# Side-chain swaps in a minibinder against an Actinomadura protease

The surface covered by this binder combined an exposed β-strand, its flanking loops and a neighbouring helix bearing both charged and hydrophobic side chains. It belonged to a hydrogenase maturation protease from Actinomadura.

Target sequence: MTRSHPAARSGTVLVAGIGNVFNGDGGFGVEVARRLRRRPLPEGVDVTDFGIRSTDLMYALGADYRTVVLVEAAARGLVPGTVSLVEPVGGLGEAGHPLDPVRLAREDGRVPARTLLVACEPAERAAHPPWEMTLSRPVAAAVAEAVRLVEMLVARETGRLLAGTPA

Starting binder, 66 residues: MVIEEMERTFASLKKIALKGKPKTVVFKYYAEEDGRNYLVTNIIHVYRKGDYRIFDIQPSYEYLDN

Predicted structure:
């Protein structure tokens, strides 16, 4: 009897694309993840399009990843198409996730991964049609920029982890 | 080379932002997408908010028609 393949779960860095592709610019994170999956990435980097599957994301955040890069659209009052990196400055707080509450941690008390956020400012619209699958022009243009940023981040993070400094 | 230059720029900005003052730099590079060449101009604002360091990267694009 062959058990599951634990090596398939041995990634150290997760890139998680998040958002609703039927909600206009809400599809940003998914599109970035989809493009990254077609690119050569360092060993140990997993890229997953979670979409709106919050339960699957919660489970993945409770896995053994050392670093998670979340990618999503987020309104922060910036110029549409602005790409932001949000990263922790220092040690672990009570949550262990500087960007997210600890309640996503597994019940077994495992320490949550180091979490980075890559966000894109959506085009602010009072309304848009339901089932909008098209990214706005500034957000669509920002996808390539975000892909390059995430490539830089995963190279940095895998290099950091290979140096044997868990932080 | 863009990825390496980007990493050096962000590393430099991290040191400055730790002093609590925001810093702004301009970082430009040439890119190609869908067979079109273009110039990307990034205005990068780096600052600290609580326990987080934030880089806001405002791009603009100039397509290069030959």
């Amino acid at each position: 009897m062959t058990r599951s393949h634990p090596a398939a779960r041995s990634g150290t860095v997760l890139v998680a694309g998040i958002g609703n592709v039927f909600n206009g610019d809400g599809g940003f994170g998914v599109e970035v993840a989809r493009r990254l999956r077609r690119r050569p990435l360092p060993e140990g980097v997993d890229v997953t399009d979670f979409g709106i599957r919050s339960t699957d994301l919660m489970y993945a955040l409770g896995a053994d990843y050392r670093t998670v890069v979340l990618v999503e659209a987020a309104a922060r009052g910036l110029v549409p198409g602005t790409v932001s990196l949000v990263e922790p400055v220092g040690g672990l707080g009570e949550a262990g996730h500087p960007l997210d509450p600890v309640r996503l941690a597994r019940e077994d008390g495992r320490v949550p991964a180091r979490t980075l956020l890559v966000a894109c400012e959506p085009a602010e619209r009072a309304a848009h049609p339901p089932w909008e699958m098209t990214l706005s022009r500034p957000v669509a243009a920002a996808v390539a920029e975000a892909v390059r940023l995430v490539e830089m981040l995963v190279a940095r993070e895998t290099g950091r982890l290979l140096a044997g400094t868990p932080a | 080379m863009v990825i390496e230059e980007m990493e050096r720029t962000f590393a430099s900005l991290k040191k400055i932002a730790l002093k609590g003052k925001p810093k702004t730099v301009v970082f430009k590079y040439y890119a190609e997408e869908d067979g079109r060449n273009y110039l990307v101009t990034n205005i990068i604002h780096v600052y600290r908010k609580g326990d987080y360091r934030i880089f806001d990267i405002q791009p603009s694009y100039e397509y290069l028609d030959n």

The binder's third strand paired with the target's backbone from Val83 to Val89, while its helix lay against the target's Arg148, Leu149 and Met152. All structures and outcomes here were computed, and none was tested experimentally. Each variant was built on the best design so far and compared with it.

## Ile57→Tyr

Ile57, in the binder's third strand, made a backbone hydrogen bond with the target's Val83. Once it became tyrosine, the binder was predicted to grip more loosely than the starting design, which was retained. Tyr57 kept the bond and rested against target residues Val83 and Leu149, so lost contacts did not explain the result. The ring may have been too bulky.

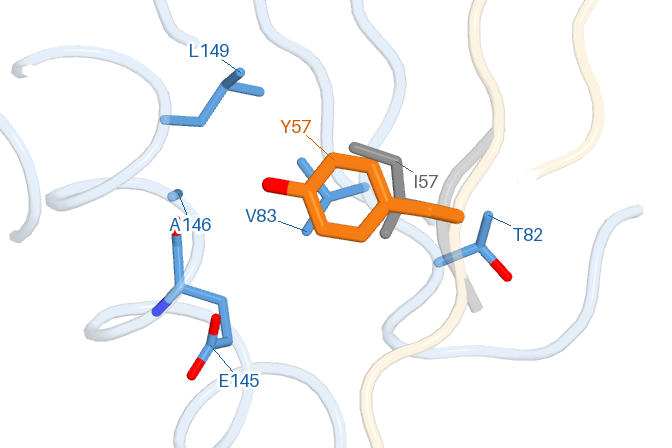
Ile57→Tyr, with the old side chain gray, the new one orange and target residues, including Val83 and Leu149, blue. Throughout, dashed lines are the polar contacts of just the one model drawn; a bond that most other predictions lack is treated as absent in the text.

## Tyr29→Ser

In the binder's first strand, Tyr29 hydrogen-bonded to the target's Glu145 and lay against Arg148. The swap to serine compromised predicted affinity and was dropped. Ser29 made no lasting contact, and binder Met6 lost touch with target Met152. Serine still offered a hydroxyl, but probably on too short a side chain to reach the target helix.

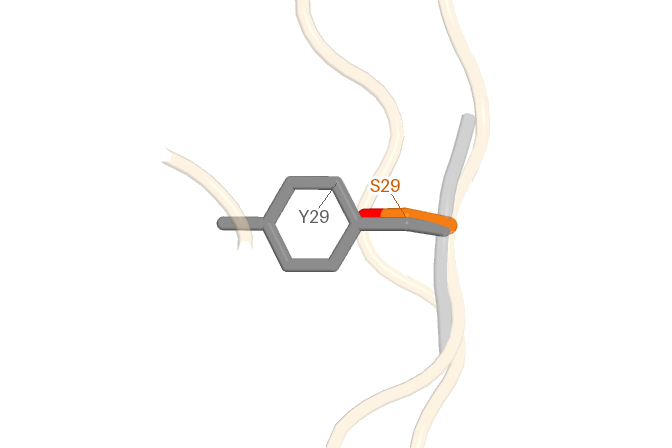
Tyr29→Ser, with the old binder overlaid on the new pose and no target residue near enough to draw.

## Glu33→Ala

Glu33, also in the first strand, formed a salt bridge with the target's Arg35. Introduced there, alanine conserved the computed affinity, and the starting design stayed. Ala33 had no persistent partner. The bridge was perhaps worth little, as is common when water competes for charged groups.

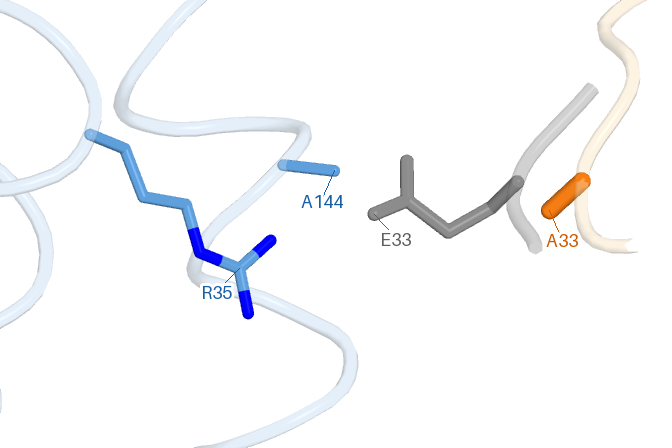
Glu33→Ala beside target residues Arg35 and Ala144.

## Phe55→Ile, Asp56→Thr and Ile57→Gln

Along the third strand, Phe55 and Ile57 paired with the target's backbone at Leu85 and Val83, and Phe55 also leaned on Leu85. Between them, Asp56 formed a salt bridge with target Arg76, hydrogen-bonded to Ser84 and touched Leu78. With all three swaps made, the binder was expected to bind far worse, and they were discarded.

The backbone bonds survived and Ile55 still met Leu85, but Thr56 only grazed the target, and binder Met6 left Met152. Losing aspartate's polar bonds was a plausible cause, although no swap was isolated.

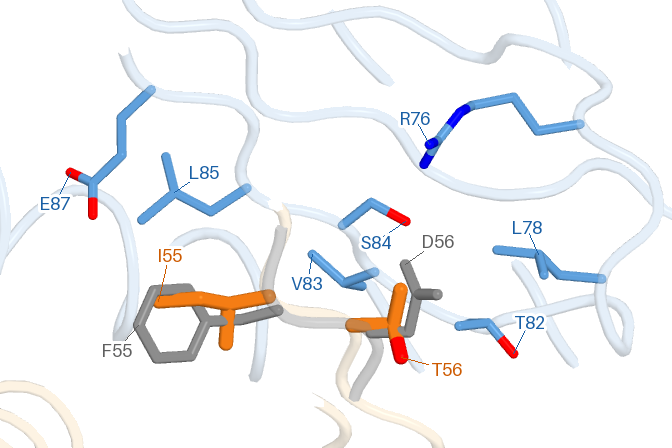
Phe55→Ile and Asp56→Thr, with target residues including Arg76, Leu78, Ser84 and Leu85.

## Phe27→Trp

Phe27 sat in the first strand without any sustained target contact. Once tryptophan replaced it, the binder was predicted to grip more tightly, and this variant became the best design so far. Trp27 made no lasting contact either, leaving the gain without a direct explanation. The larger ring may have steadied the binder's own fold.

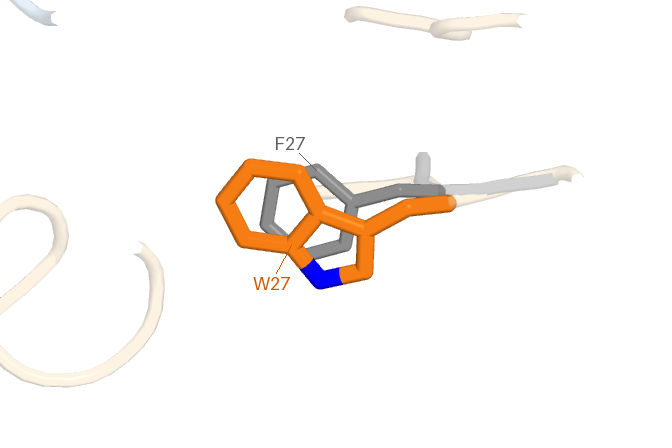
Phe27→Trp, with no target residue close enough to be shown.

## Glu7→Ile

On the binder's helix, Glu7 lay against the target's Met152 and Arg156. The swap to isoleucine left predicted affinity about the same and was not kept. Ile7 touched only Met152, where a hydrophobic contact may have offset the loss of Arg156.

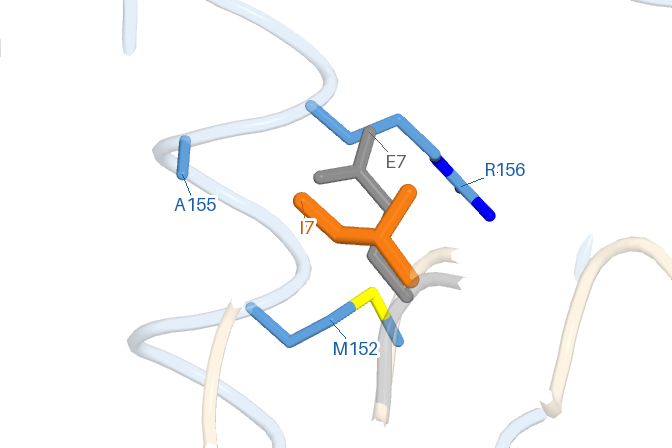
Glu7→Ile near target residues Met152, Ala155 and Arg156.

## Tyr61→Val

Tyr61, late in the third strand, rested on the target's Ala141 and hydrogen-bonded to its backbone. Valine in its place gave a similar modelled affinity and was not adopted. Both interactions disappeared, while binder Asn42 settled against target Glu145. Either that contact compensated or this edge of the interface contributed little.

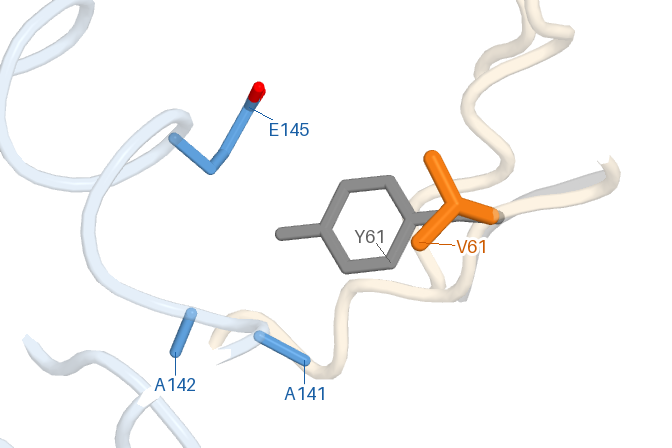
Tyr61→Val with target residues Ala141, Ala142 and Glu145.

## Gln58→Lys

Gln58, in the same strand, touched the target's Val79 and Thr82. With lysine there, the binder was expected to bind about equally well, so glutamine stayed. Lys58 retained only Val79 and formed no salt bridge, suggesting that its charge had little to offer.

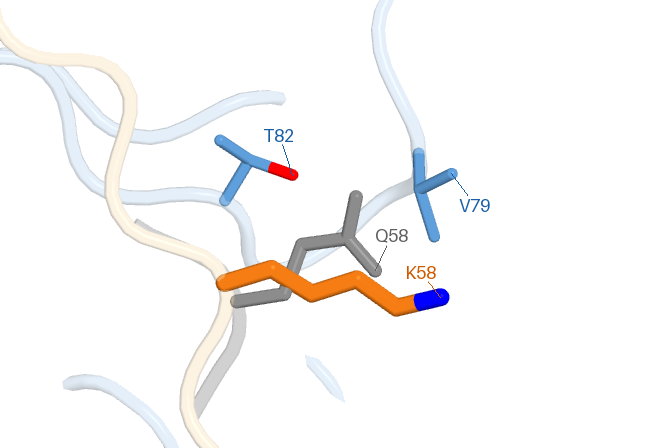
Gln58→Lys beside target residues Val79 and Thr82.

## Glu7→Arg, Tyr29→His and Phe55→Arg

Binder Glu7 touched the target's Met152 and Arg156, and binder Phe55 covered Leu85. In the best design so far, Tyr29 lay against and hydrogen-bonded to both Glu145 and Arg148 of the target. Once these swaps were made, the predicted grip was far looser, and the variant was rejected.

The binder could not be placed reliably, so its new contacts were unknown. Arginine might have been repelled by Arg156 or ill suited to Leu85, and histidine might have lacked tyrosine's reach, but these effects could not be separated.

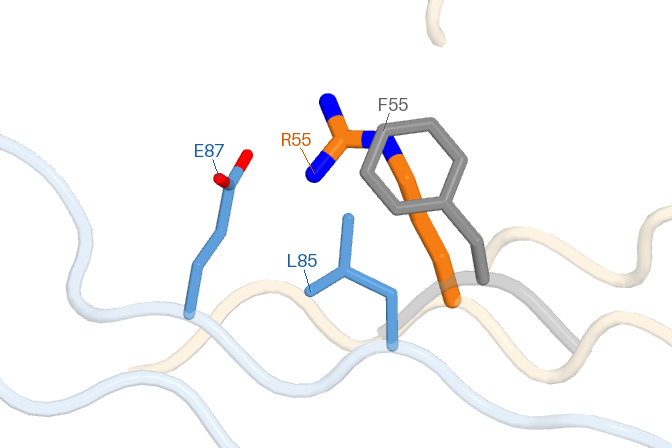
Phe55→Arg, with the variant overlaid on the earlier design's pose beside target residues Leu85 and Glu87.

## Tyr29→Gly

This swap removed the binder side chain that engaged the target's Glu145 and Arg148. It compromised predicted affinity and was dropped. Gly29 held no contact, and the binder's helix also suffered: Ile3, Met6 and Glu7 parted from target Arg148, Met152 and Arg156, respectively. Together with the serine variant, this suggested that tyrosine both held the target and helped seat the binder's helix.

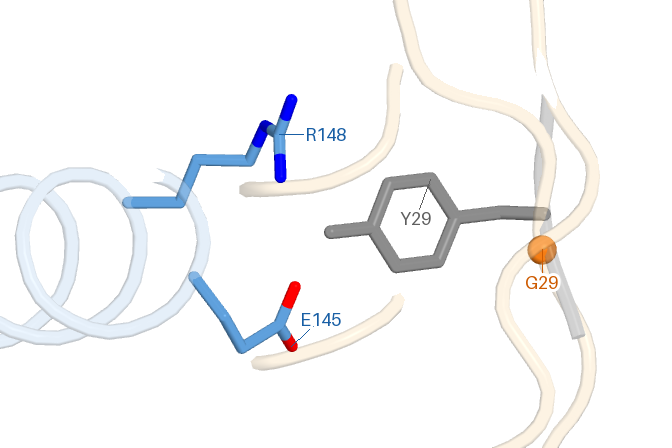
Tyr29→Gly with target residues Glu145 and Arg148.

## Glu7→Asp, Phe10→Asp and Phe55→Tyr

From the binder's helix, Phe10 reached a hydrophobic patch formed by target Leu85, Leu149 and Met152. Binder Glu7 met Met152 and Arg156, and binder Phe55 met Leu85. Introduced together, the swaps gave a weaker computed affinity and were not kept.

Asp7 lost contact, Asp10 touched only Arg156, and binder Ile3 and Met6 shed contacts too. Tyr55 kept Leu85 and added a hydrogen bond to target Glu87. Placing a charge at the hydrophobic patch seemed the likeliest cause, though this variant could not establish it.

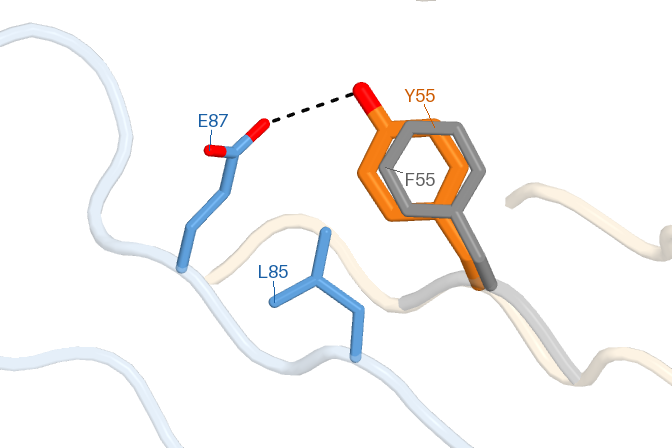
Phe55→Tyr beside target residues Leu85 and Glu87.

## Tyr38→Arg

Tyr38, in the binder's second strand, hydrogen-bonded to the target's Arg148. With arginine there, the binder was predicted to bind about as well, and the swap was set aside.

Arg38 bonded to the backbone of target Ala141 and formed a salt bridge with Glu145, but approached the likewise positive Arg148. Elsewhere, binder Glu33 gained contact with target Ala144, while binder Glu7 and Tyr29 lost some interactions. Gains and losses appeared to cancel.

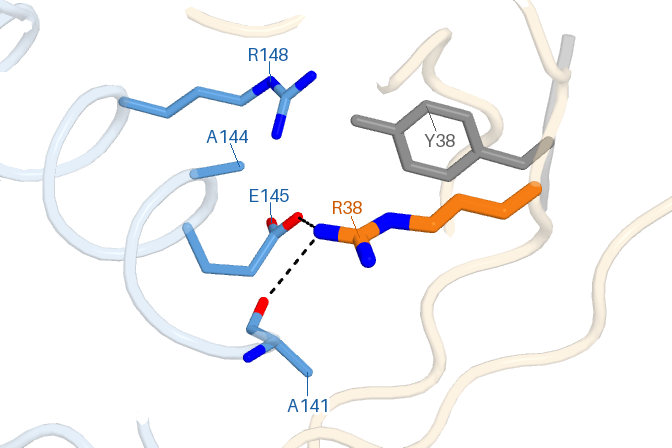
Tyr38→Arg among target residues Ala141, Ala144, Glu145 and Arg148.

## Thr9→Ile, Tyr38→Val and Tyr61→Phe

Thr9, on the binder's helix, had no regular target partner. Tyr38 bonded to target Arg148, and Tyr61 both touched and bonded to target Ala141. The three swaps boosted predicted affinity and joined Trp27 in the best design so far.

Neither Ile9 nor Val38 made lasting target contact, and Phe61 stayed on Ala141 without the hydrogen bond, so the contacts did not explain the gain. Better internal packing or valine's preference for strands may have helped, but no single swap could be credited.

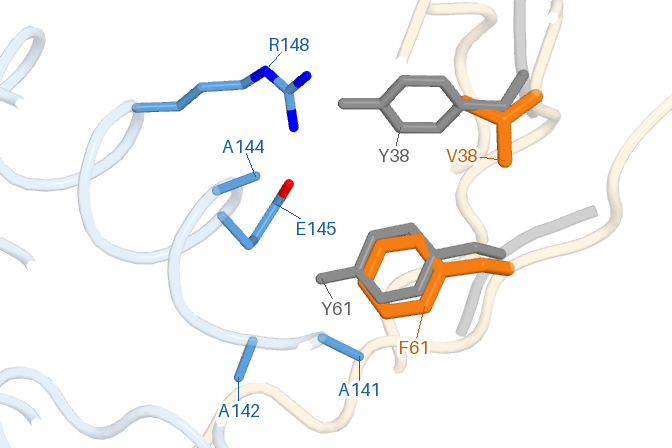
Tyr61→Phe and Tyr38→Val, with target residues including Ala141, Glu145 and Arg148.

## Met6→Tyr

Met6, on the binder's helix, nestled against the target's Arg148, Leu149 and Met152. Once it became tyrosine, the modelled grip was about as tight as before, and methionine stayed. Tyr6 kept those partners and hydrogen-bonded to target Glu145, while binder Ile3 lost Arg148. The site apparently accommodated a ring by trading one contact for another.

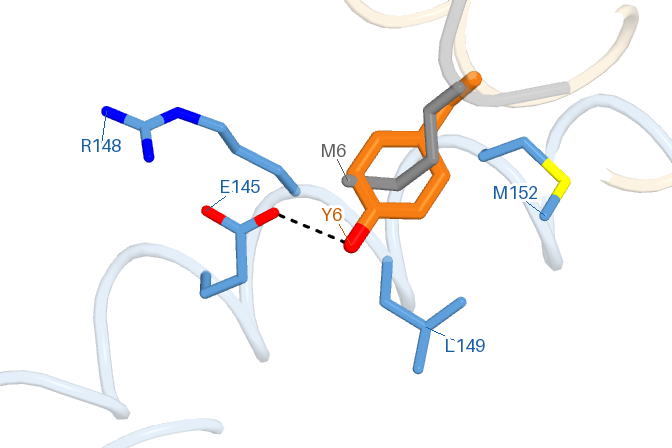
Met6→Tyr with target residues Glu145, Arg148, Leu149 and Met152.

## Phe10→Glu

Here the binder's Phe10, which covered target Leu85, Leu149 and Met152, was changed alone. The swap compromised predicted affinity and was discarded.

Glu10 kept Met152 and formed a salt bridge with target Arg156, but left both leucines and sat near the target's negative Glu87, which binder Arg53 now leaned on. As with aspartate earlier, an acidic group seemed a poor substitute for a ring on this hydrophobic patch, even when it found a charged partner.

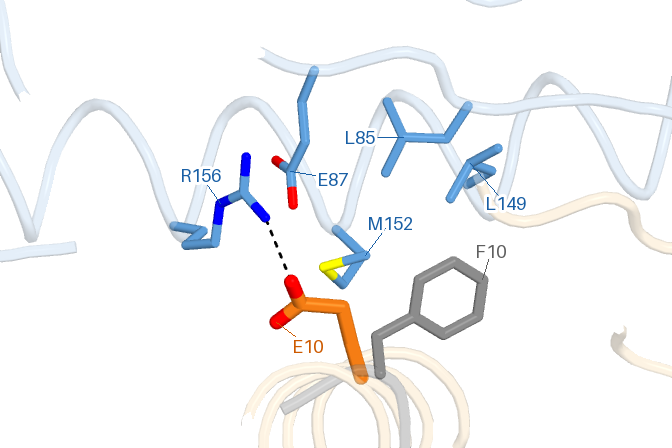
Phe10→Glu among target residues Leu85, Glu87, Leu149, Met152 and Arg156.

## Gln58→Ile

In the best design so far, third-strand Gln58 touched the target's Thr82. Introduced there, isoleucine conserved the computed affinity and was not retained. Ile58 also touched Thr82, while binder Asp56 lost target Leu78. Alongside the lysine result, this suggested a tolerant position.

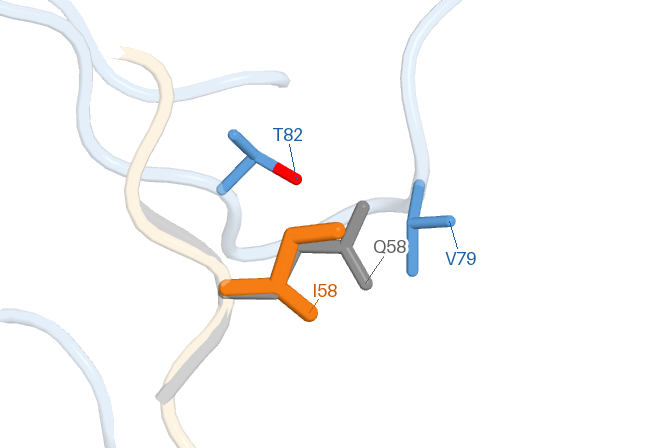
Gln58→Ile beside target residues Val79 and Thr82.

## Met6→Val, Glu7→Trp and Val40→His

Binder Met6 contacted the target's Arg148, Leu149 and Met152, Glu7 also touched Met152, and second-strand Val40 just brushed target Glu145. With all three swapped, the binder was expected to bind far worse, and the variant was dropped.

Trp7 lay against Met152 and Arg156, but Val6 scarcely reached Met152 and His40 only skimmed Glu145. Binder Ile3 and Tyr29 lost contacts as well. Short, branched valine may have underfilled the space between the helices, although either larger replacement could also have disturbed the fit.

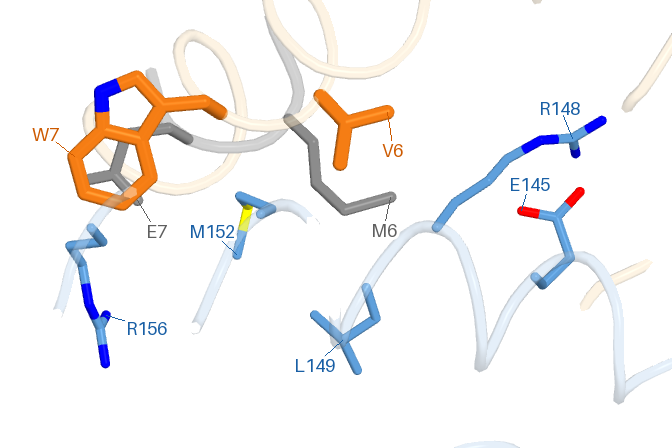
Glu7→Trp and Met6→Val, with target residues including Arg148, Leu149, Met152 and Arg156.

## Arg53→Ile

Arg53, in the third strand, held the target's Glu87 through a backbone hydrogen bond and a salt bridge. Once isoleucine replaced it, the binder was predicted to grip more tightly, and the swap was kept.

Ile53 preserved the backbone bond and rested on target Val89, which binder Leu18 now touched too. Binder Lys14 took over the salt bridge to Glu87. A strand-favoring hydrophobic residue thus seemed to improve packing while the target's charge remained paired.

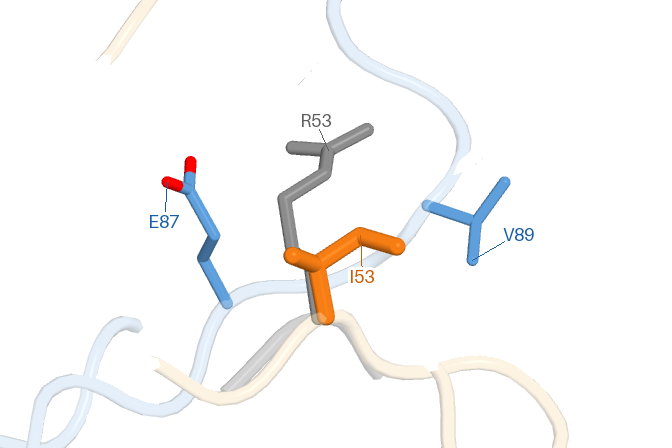
Arg53→Ile with target residues Glu87 and Val89.

## The resulting design

The best design overall carried Thr9→Ile, Phe27→Trp, Tyr38→Val, Arg53→Ile and Tyr61→Phe. It was predicted to bind far better than the start, with a confidently modelled interface.

Final sequence: MVIEEMERIFASLKKIALKGKPKTVVWKYYAEEDGRNVLVTNIIHVYRKGDYIIFDIQPSFEYLDN

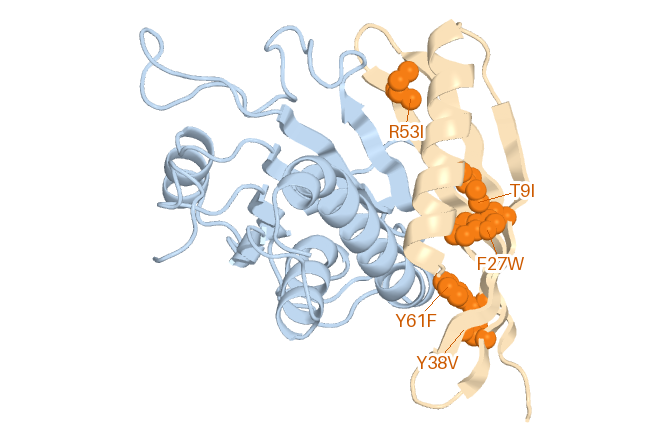
The whole final complex, with the target pale blue, the binder pale orange and side chains that differ from the start as orange spheres.

## What this target wanted from a binder

The predictions favored a binder strand paired with the target from Val83 to Val89, carrying hydrophobic side chains at positions 53, 55 and 57. Isoleucine outranked arginine at 53 and tyrosine at 57. Phe55 and Asp56, the latter facing target Arg76 and Ser84, seemed worth keeping, though neither was changed alone.

Against the target helix, the predictions favored a hydrophobic ring at binder position 10 and a tyrosine at 29 that could reach Glu145 and Arg148. Position 6 accepted a sizeable side chain, either methionine or tyrosine. Away from direct contact, Trp27 was preferred, while Ile9, Val38 and the peripheral Phe61 were supported only as a group. Single swaps at 7, 33, 38, 58 and 61 changed little.

The predictions argued against an acid at 10, a small residue at 29 and the joint replacement of 55 through 57. Added salt bridges and hydrogen bonds brought no predicted gain where existing packing was lost along with them.